Tuning a minibinder against a UPF0033 domain-containing protein

Target, a UPF0033 domain-containing protein: MENESGEPDYDQELDTRGLYCPEPLFEVRNLSETLEVGDCFKVIADDPAAEEDLKRWAKRTETKLVEFQKDGEDLIFYFKKMK

Starting minibinder: SPLSEKERKKMLWNRMLKALRRILILIDKAAARGGSFTPEEQKEYEENAEATTELYGEAAGASEEEKEELREIARNSPLAYLLTMRRKIEQLIL

Predicted structure:
Amino acid sequence: MENESGEPDYDQELDTRGLYCPEPLFEVRNLSETLEVGDCFKVIADDPAAEEDLKRWAKRTETKLVEFQKDGEDLIFYFKKMK
Amino acid sequence: SPLSEKERKKMLWNRMLKALRRILILIDKAAARGGSFTPEEQKEYEENAEATTELYGEAAGASEEEKEELREIARNSPLAYLLTMRRKIEQLIL
């Protein structure tokens, strides 16, 4: 389901802009550990390495990448915790 | 007190990341001057690099040979050391 802005719905938002590898990954992992199965979360990053890092993390943890967008230098991920 | 293995790993990661943030600050300051570390900055850099290498060895189970390779990188290039350790810590966190 999408909200009024056309983006996927989410329960939490995490802004990691200004952080470099591996800090965005560290923050995302920490947030995910506080969430319940079924929770959705949006992550914003501007470190180019975050695209590969967070996609690998999502695959390894079986976290669903609902949507990925690039907006200028911003990388925007919509994840859903599946387990 | 006994920390869980998970909590101990996170403490090691946090300590390494703190040391690396300090290293980045030192690199940025030297770069802003267009020059090298001052003697005080060099000492601080060496302390943080050694701490990070030792913490990584504990967290990853690295051999003394692997740690010495990291120390050689640290002696040769603070920027290369920073980038190397960022990737190694990322691999631990994944």
């Amino acid at each position: 389901m999408e909200n009024e802005s056309g983006e996927p719905d989410y329960d939490q938002e995490l802004d990691t802009r200004g952080l470099y590898c591996p800090e965005p990954l560290f923050e995302v992992r920490n947030l995910s550990e506080t969430l319940e199965v079924g929770d959705c979360f949006k992550v914003i990053a501007d470190d180019p390495a975050a695209e590969e890092d967070l996609k690998r993390w999502a695959k390894r943890t079986e976290t669903k990448l609902v949507e990925f967008q690039k907006d200028g230098e911003d990388l925007i991920f919509y994840f859903k915790k599946m387990k | 007190s006994p920390l869980s293995e998970k909590e101990r790993k996170k403490m090691l990661w946090n300590r390494m990341l703190k040391a690396l943030r300090r290293i980045l600050i030192l690199i940025d300051k030297a770069a802003a001057r267009g020059g090298s570390f001052t003697p005080e900055e060099q000492k601080e850099y060496e302390e943080n690099a050694e701490a990070t290498t030792e913490l990584y060895g504990e967290a990853a189970g690295a051999s003394e040979e692997e740690k010495e390779e990291l120390r050689e990188i640290a002696r040769n290039s603070p920027l290369a050391y920073l980038l190397t350790m960022r990737r190694k810590i990322e691999q631990l966190i994944l």

All structures, and all judgments of whether an edit strengthened, weakened or maintained binding, were computed rather than measured.

Trial 1. R86K changed an arginine in binder helix 4 that lay against the target's loop residues Y20, C21 and P22 and hydrogen-bonded to the C21 backbone. Predicted affinity was lower than for the starting design, which remained the current lead. The variant could not be placed reliably on the target. Lysine keeps the charge, so arginine's flat guanidinium group probably offered something more.

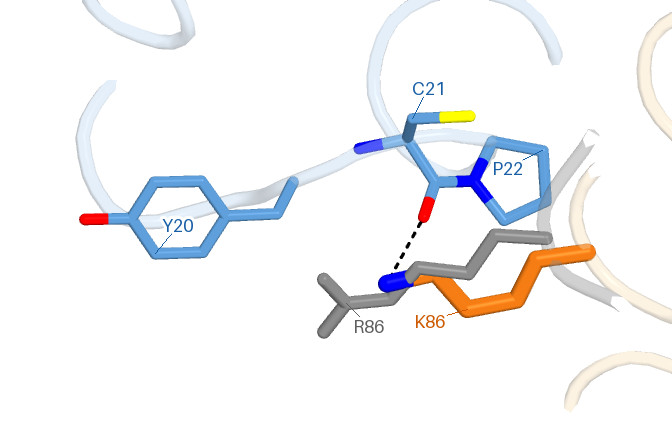
R86K beside target Y20, C21 and P22, with the old side chain in gray, the new one in orange and target residues in blue. Here and below, any dashes link polar atoms that lie close in one sampled model; some don't hold up in repeat predictions, and the text doesn't count them.

Trial 2. N14V+I89V+I93M altered N14 in binder helix 1, which touched target F26, and two helix 4 isoleucines: I89 on target P22, and I93 on target P22, L25 and F26. The combination lowered predicted affinity and gave no dependable complex. The isoleucines may have fitted this nonpolar patch better than their replacements, but no edit was tested alone.

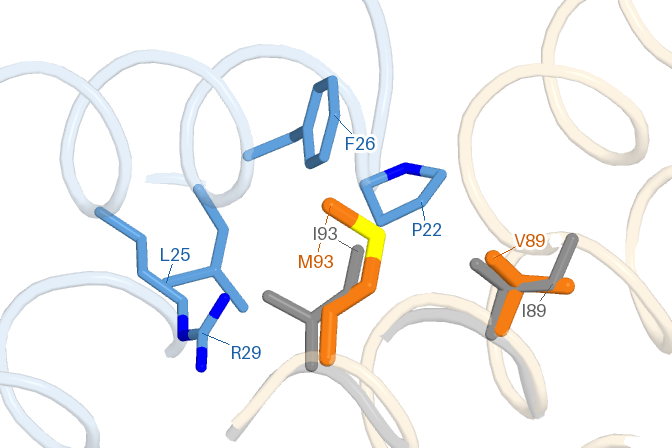
I93M and I89V, overlaid on the earlier design's pose, with target P22, L25, F26 and R29.

Trial 3. R86F put an aromatic ring in place of the arginine lying along target Y20, C21 and P22. Predicted affinity came out lower, and the binding mode was uncertain. Phenylalanine is flat but has neither charge nor side-chain hydrogen-bond donors, so flatness alone was apparently insufficient too.

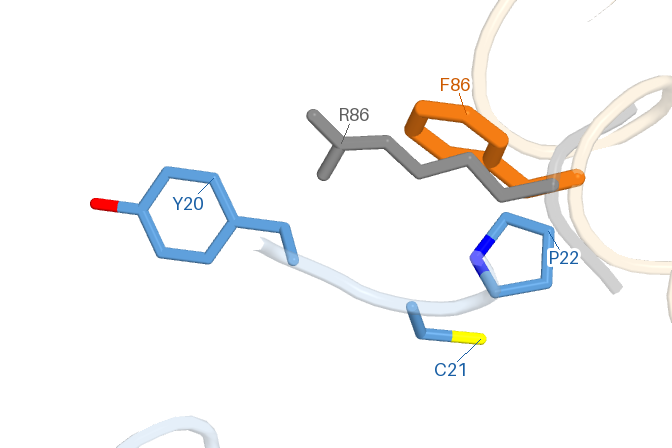
R86F beside target Y20, C21 and P22.

Trial 4. K10I+E90Q+I93T replaced binder K10, which formed a salt bridge with target E33, and binder I93, which covered target P22, L25 and F26. It also neutralized binder E90, which touched target C21, P22 and the like-charged D53 while pairing with target R56. This variant had lower predicted affinity and no trustworthy placement. Removing two salt-bridging charges and some nonpolar surface could each have contributed.

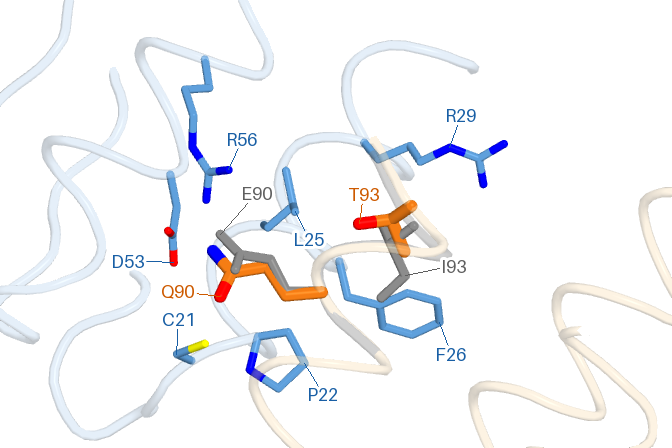
E90Q and I93T, overlaid on the earlier design's pose, near target P22, L25, F26, D53 and R56.

Trial 5. W13Y+E90W+L94F changed binder W13, which rested on target F26 and R29, and binder E90, the partner of target R56. It also replaced the binder's terminal L94, which touched target L25 and W57 and hydrogen-bonded through its backbone to target R60. Predicted affinity was lower. With no reliable complex to inspect, the loss could not be traced to any one aromatic replacement.

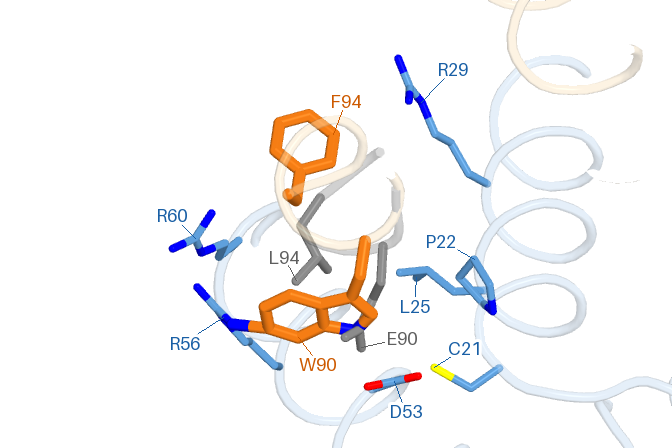
E90W and L94F near target P22, L25, D53, R56 and R60.

Trial 6. N14I made the helix 1 residue next to target F26 nonpolar. Predicted affinity was essentially unchanged, and the edit was not kept. Isoleucine touched F26 as asparagine had, suggesting that this contact depended little on polarity.

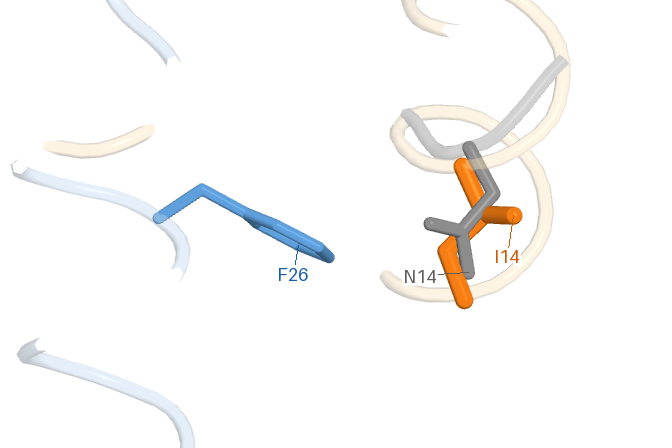
N14I beside target F26.

Trial 7. L24M+I89W+E90Y replaced binder L24, which met target Y20 from helix 1, and enlarged binder I89 and E90, which both touched target P22. The result was lower predicted affinity, with the binder's position unresolved. Two large rings may have crowded the proline, and the salt bridge to target R56 was no longer possible, but these effects were not separated.

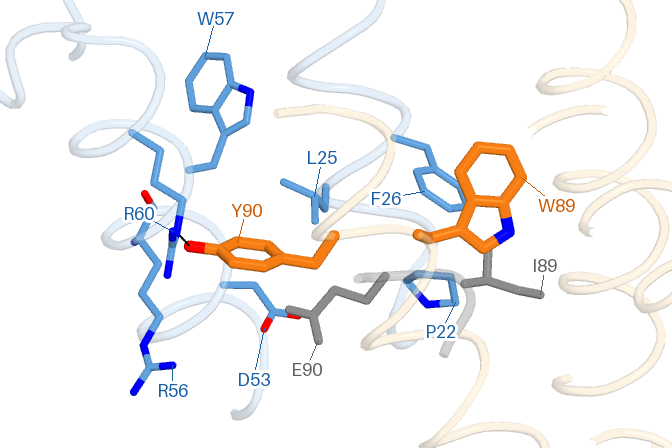
E90Y and I89W near target P22, L25, F26, D53 and R56.

Trial 8. L94Q put an amide side chain at the binder's C-terminus, where leucine had leaned on target L25 and W57. Predicted affinity was far higher, and the variant became the current lead. Q94 preserved those contacts and the backbone hydrogen bond to target R60, reached target R56, and hydrogen-bonded to the backbone of target D53 and W57. Elsewhere, binder K10 gained a hydrogen bond to target N30. Glutamine probably suited the site because its methylenes could still pack while its tip engaged polar groups that leucine could not.

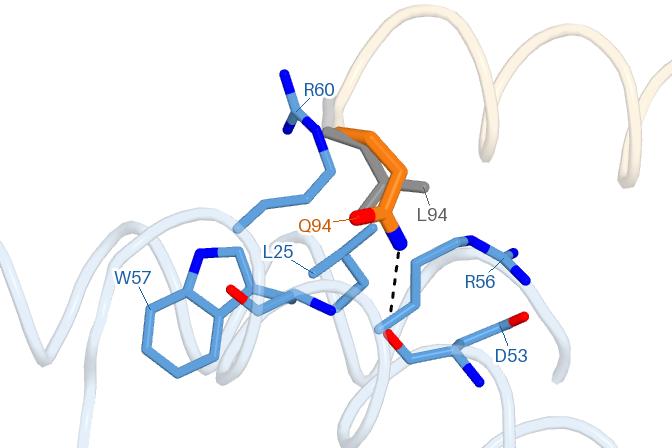
L94Q among target L25, D53, R56, W57 and R60.

Trial 9. M11K+E90A+Q94L changed binder M11, which had no persistent target contact, removed the acid paired with target R56, and restored the terminal leucine. Against the current lead, predicted affinity was lower. Binder K11 made no lasting contact, A90 only grazed the target, and L94 lacked glutamine's bonds to the target backbone. Binder K10 also lost target N30 and E33, and binder W13 lost target R29. The edits at 90 and 94 seemed the likelier causes.

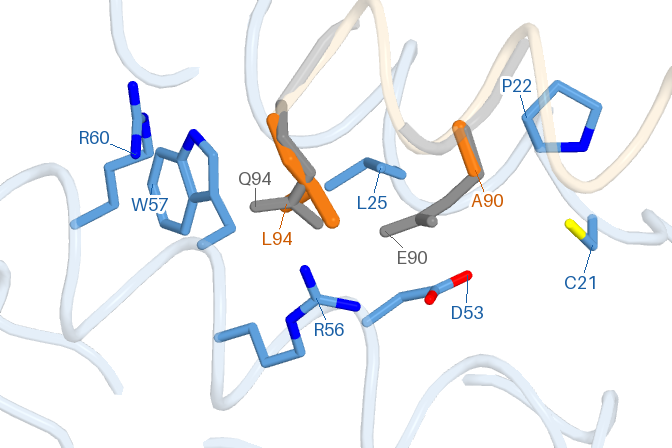
Q94L and E90A near target L25, D53, R56, W57 and R60.

Trial 10. R86V placed a short, branched side chain where arginine spanned target Y20, C21 and P22. Predicted affinity fell far below that of the current lead, and no convincing complex emerged. Together with the lysine and phenylalanine results, this suggested that the target loop favored arginine's combination of reach, flatness and polarity.

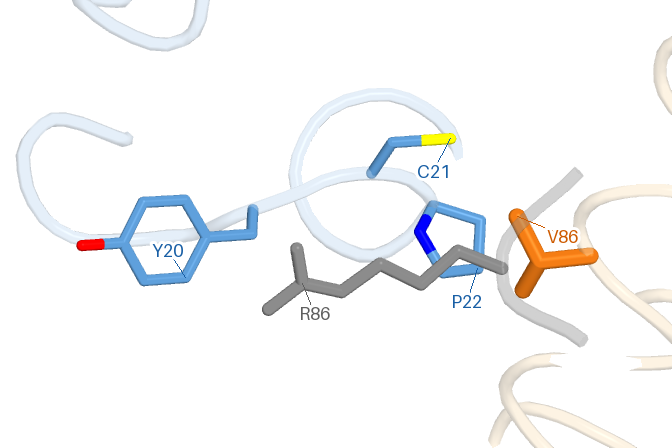
R86V beside target Y20, C21 and P22.

Trial 11. R87F replaced a helix 4 arginine that formed a salt bridge with target D53 while sitting near the positive target R56. Predicted affinity was much lower, and the binder had no well-defined placement. Pairing with D53 probably outweighed any repulsion from R56.

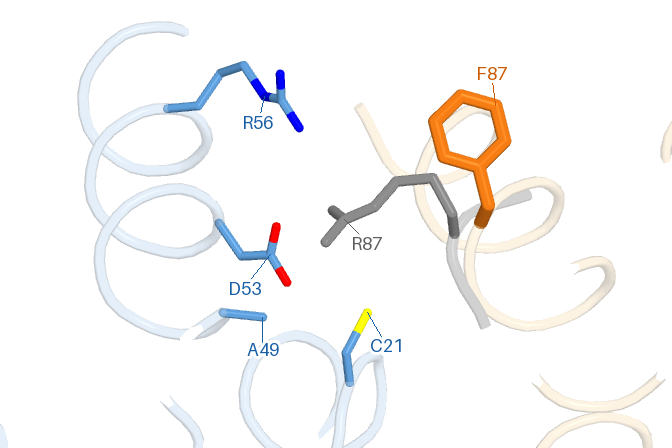
R87F near target C21, A49, D53 and R56.

Trial 12. R21F exchanged the helix 1 arginine that lay against target E23 and formed a salt bridge with it. The edit sharply lowered predicted affinity and left the binding mode in doubt. A nonpolar ring would plausibly leave that carboxylate without a partner.

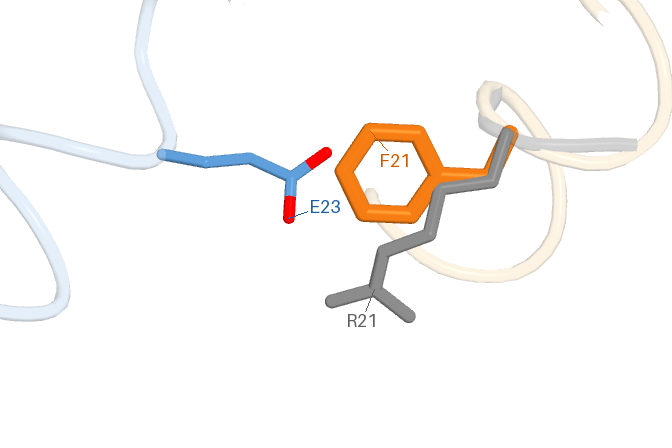
R21F, overlaid on the earlier design's pose, beside target E23.

Trial 13. L24H introduced an imidazole ring where leucine had contacted target Y20. Predicted affinity was higher, so L24H joined L94Q in the current lead. H24 touched the same tyrosine, and the contacts alone did not explain the gain. A polar aromatic ring may simply have been a better neighbor for it.

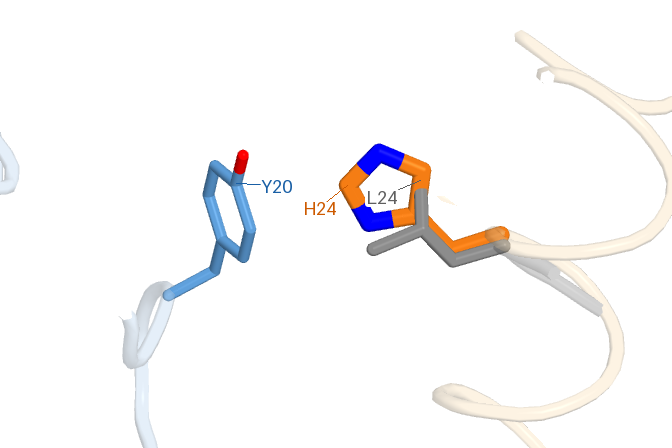
L24H beside target Y20.

Trial 14. R21T substituted a small polar residue for the arginine paired with target E23. Far lower predicted affinity followed, with no credible bound arrangement. Since neither threonine nor phenylalanine could stand in, the position likely needed a long, positively charged side chain.

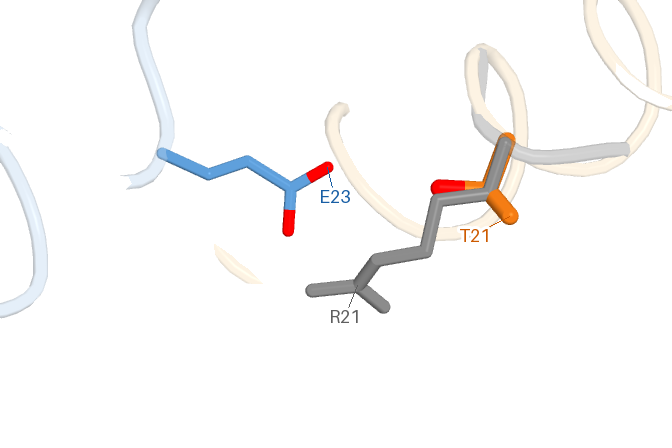
R21T, overlaid on the earlier design's pose, beside target E23.

Trial 15. K10W+R86F+E90K replaced binder K10, which contacted target F26, N30 and E33, and binder R86 on the target loop, and it reversed the charge facing target D53 and R56. Predicted affinity was far lower, and the complex could not be modelled with confidence. R86F had already been unfavorable alone, though the other edits may have added to the loss.

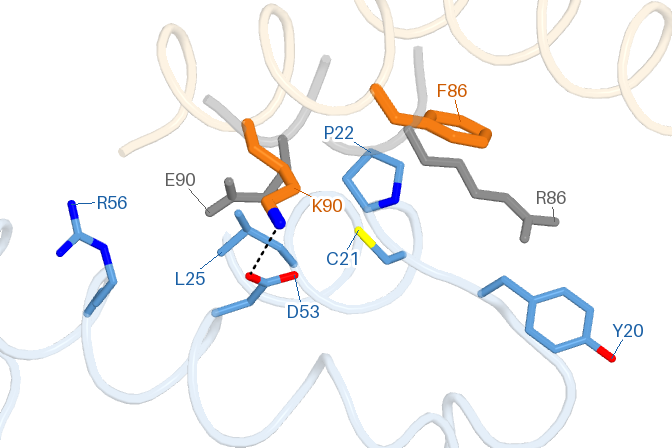
E90K and R86F near target Y20, C21, P22, D53 and R56.

Trial 16. E90K alone reversed the charge of the glutamate that touched target C21, P22, L25 and D53 and paired with target R56. It lowered predicted affinity greatly. K90 formed a salt bridge with target D53, but the bridge to R56 was gone, binder R87 lost its own bridge to D53, and binder Q94 lost target L25. The new ion pair apparently came at the price of two existing ones.

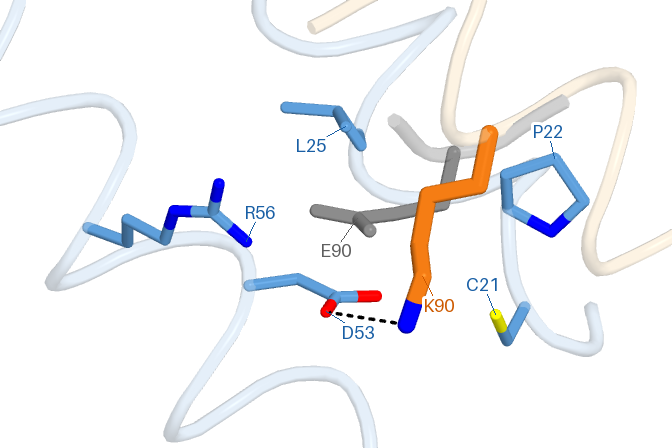
E90K among target C21, P22, L25, D53 and R56.

Trial 17. E90V put a small nonpolar residue in place of the same glutamate, between target D53 and R56. Predicted affinity was again much lower. V90 touched target P22, L25 and D53 but could not pair with R56. Binder K6, L17 and I93 also lost contacts with target E33, E23 and P22, respectively. Relieving the repulsion from D53 seemed not to repay the missing salt bridge.

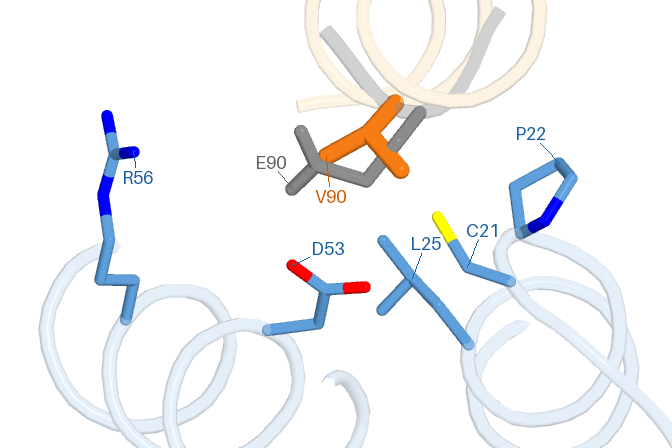
E90V among target C21, P22, L25, D53 and R56.

Trial 18. N14F+E90V+Q94L combined that valine with a ring at binder position 14, next to target F26, and removed the glutamine bonded to the backbone of target D53 and W57. Predicted affinity was lower than for the current lead, though the drop was milder than with E90V alone. F14 touched target F26, V90 met target P22 and D53, and L94 lay against target L25, R56, W57 and R60. Binder I93 lost target P22, while binder Q91 gained a hydrogen bond to target R56, which may have partly replaced the salt bridge.

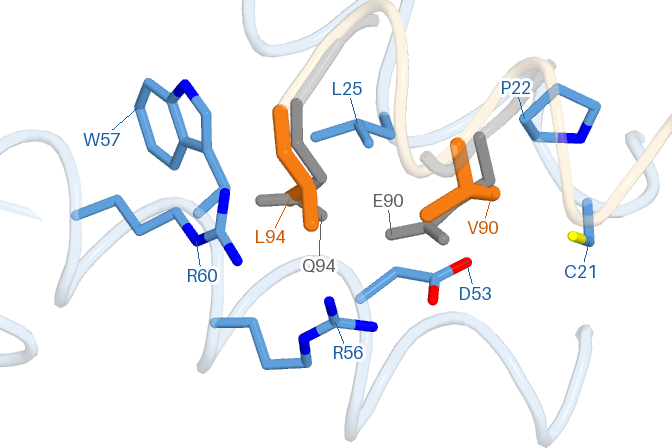
Q94L and E90V near target P22, L25, D53, R56, W57 and R60.

Trial 19. K9E+W13I+Q91E placed acids at binder positions 9 in helix 1 and 91 in helix 4, neither of which had a stable target contact, and shrank the tryptophan resting on target F26 and R29. Predicted affinity was higher, and all three edits entered the current lead. E9 formed a salt bridge with target R29 and E91 with target R56, while I13 kept only the F26 contact. Better charge matching with the two arginines was a plausible reason, although no edit was isolated.

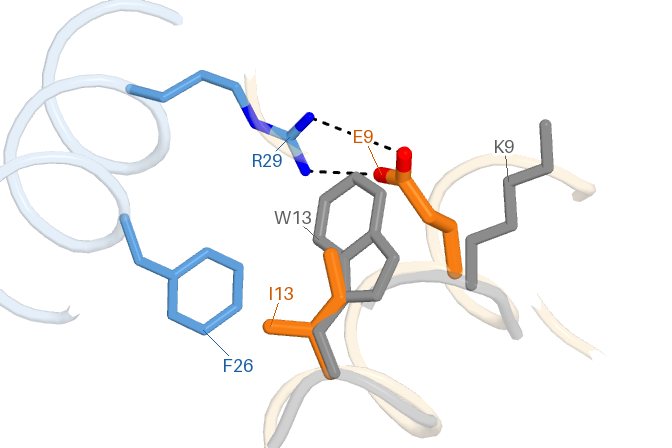
W13I and K9E beside target F26 and R29.

The best design overall carried K9E+W13I+L24H+Q91E+L94Q. Its predicted affinity was far higher than that of the starting design, and its interface was modelled with confidence.

Its sequence: SPLSEKEREKMLINRMLKALRRIHILIDKAAARGGSFTPEEQKEYEENAEATTELYGEAAGASEEEKEELREIARNSPLAYLLTMRRKIEELIQ

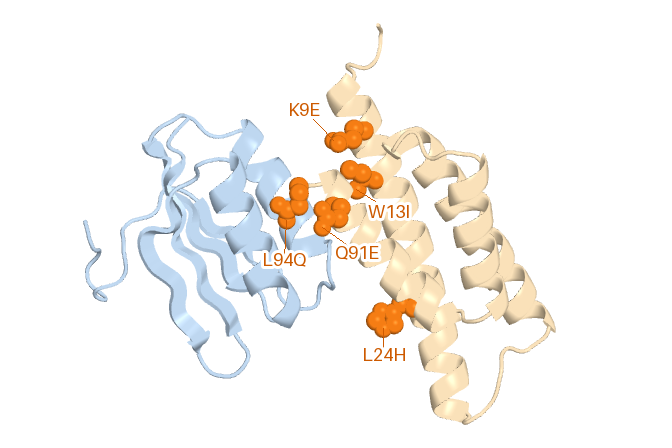
The whole final complex, with the target in pale blue, the binder in pale orange and side chains that differ from the start as orange spheres.

The predictions favored a binder that covered the target's nonpolar P22, L25 and F26 with aliphatic side chains, here I13 and L17 from helix 1 and I89 and I93 from helix 4. Nearby, binder position 14 accepted asparagine or isoleucine. At the target's Y20 loop, they favored arginine at binder position 86 and histidine over leucine at 24. The largest gain from one edit came from glutamine at 94, which could both pack and hydrogen-bond to the target backbone.

Around that center, the predictions favored complementary charges: binder R21 for target E23, binder R87 for target D53, and binder E90 for target R56. The best design also paired its K6 and K10 with target E33, its E9 with target R29 and its E91 with target R56, although these were not tested singly. The edits to avoid were those that replaced binder R21, R86, R87 or E90. Every such variant had lower predicted affinity, even when the edit conserved the charge or removed an apparent repulsion.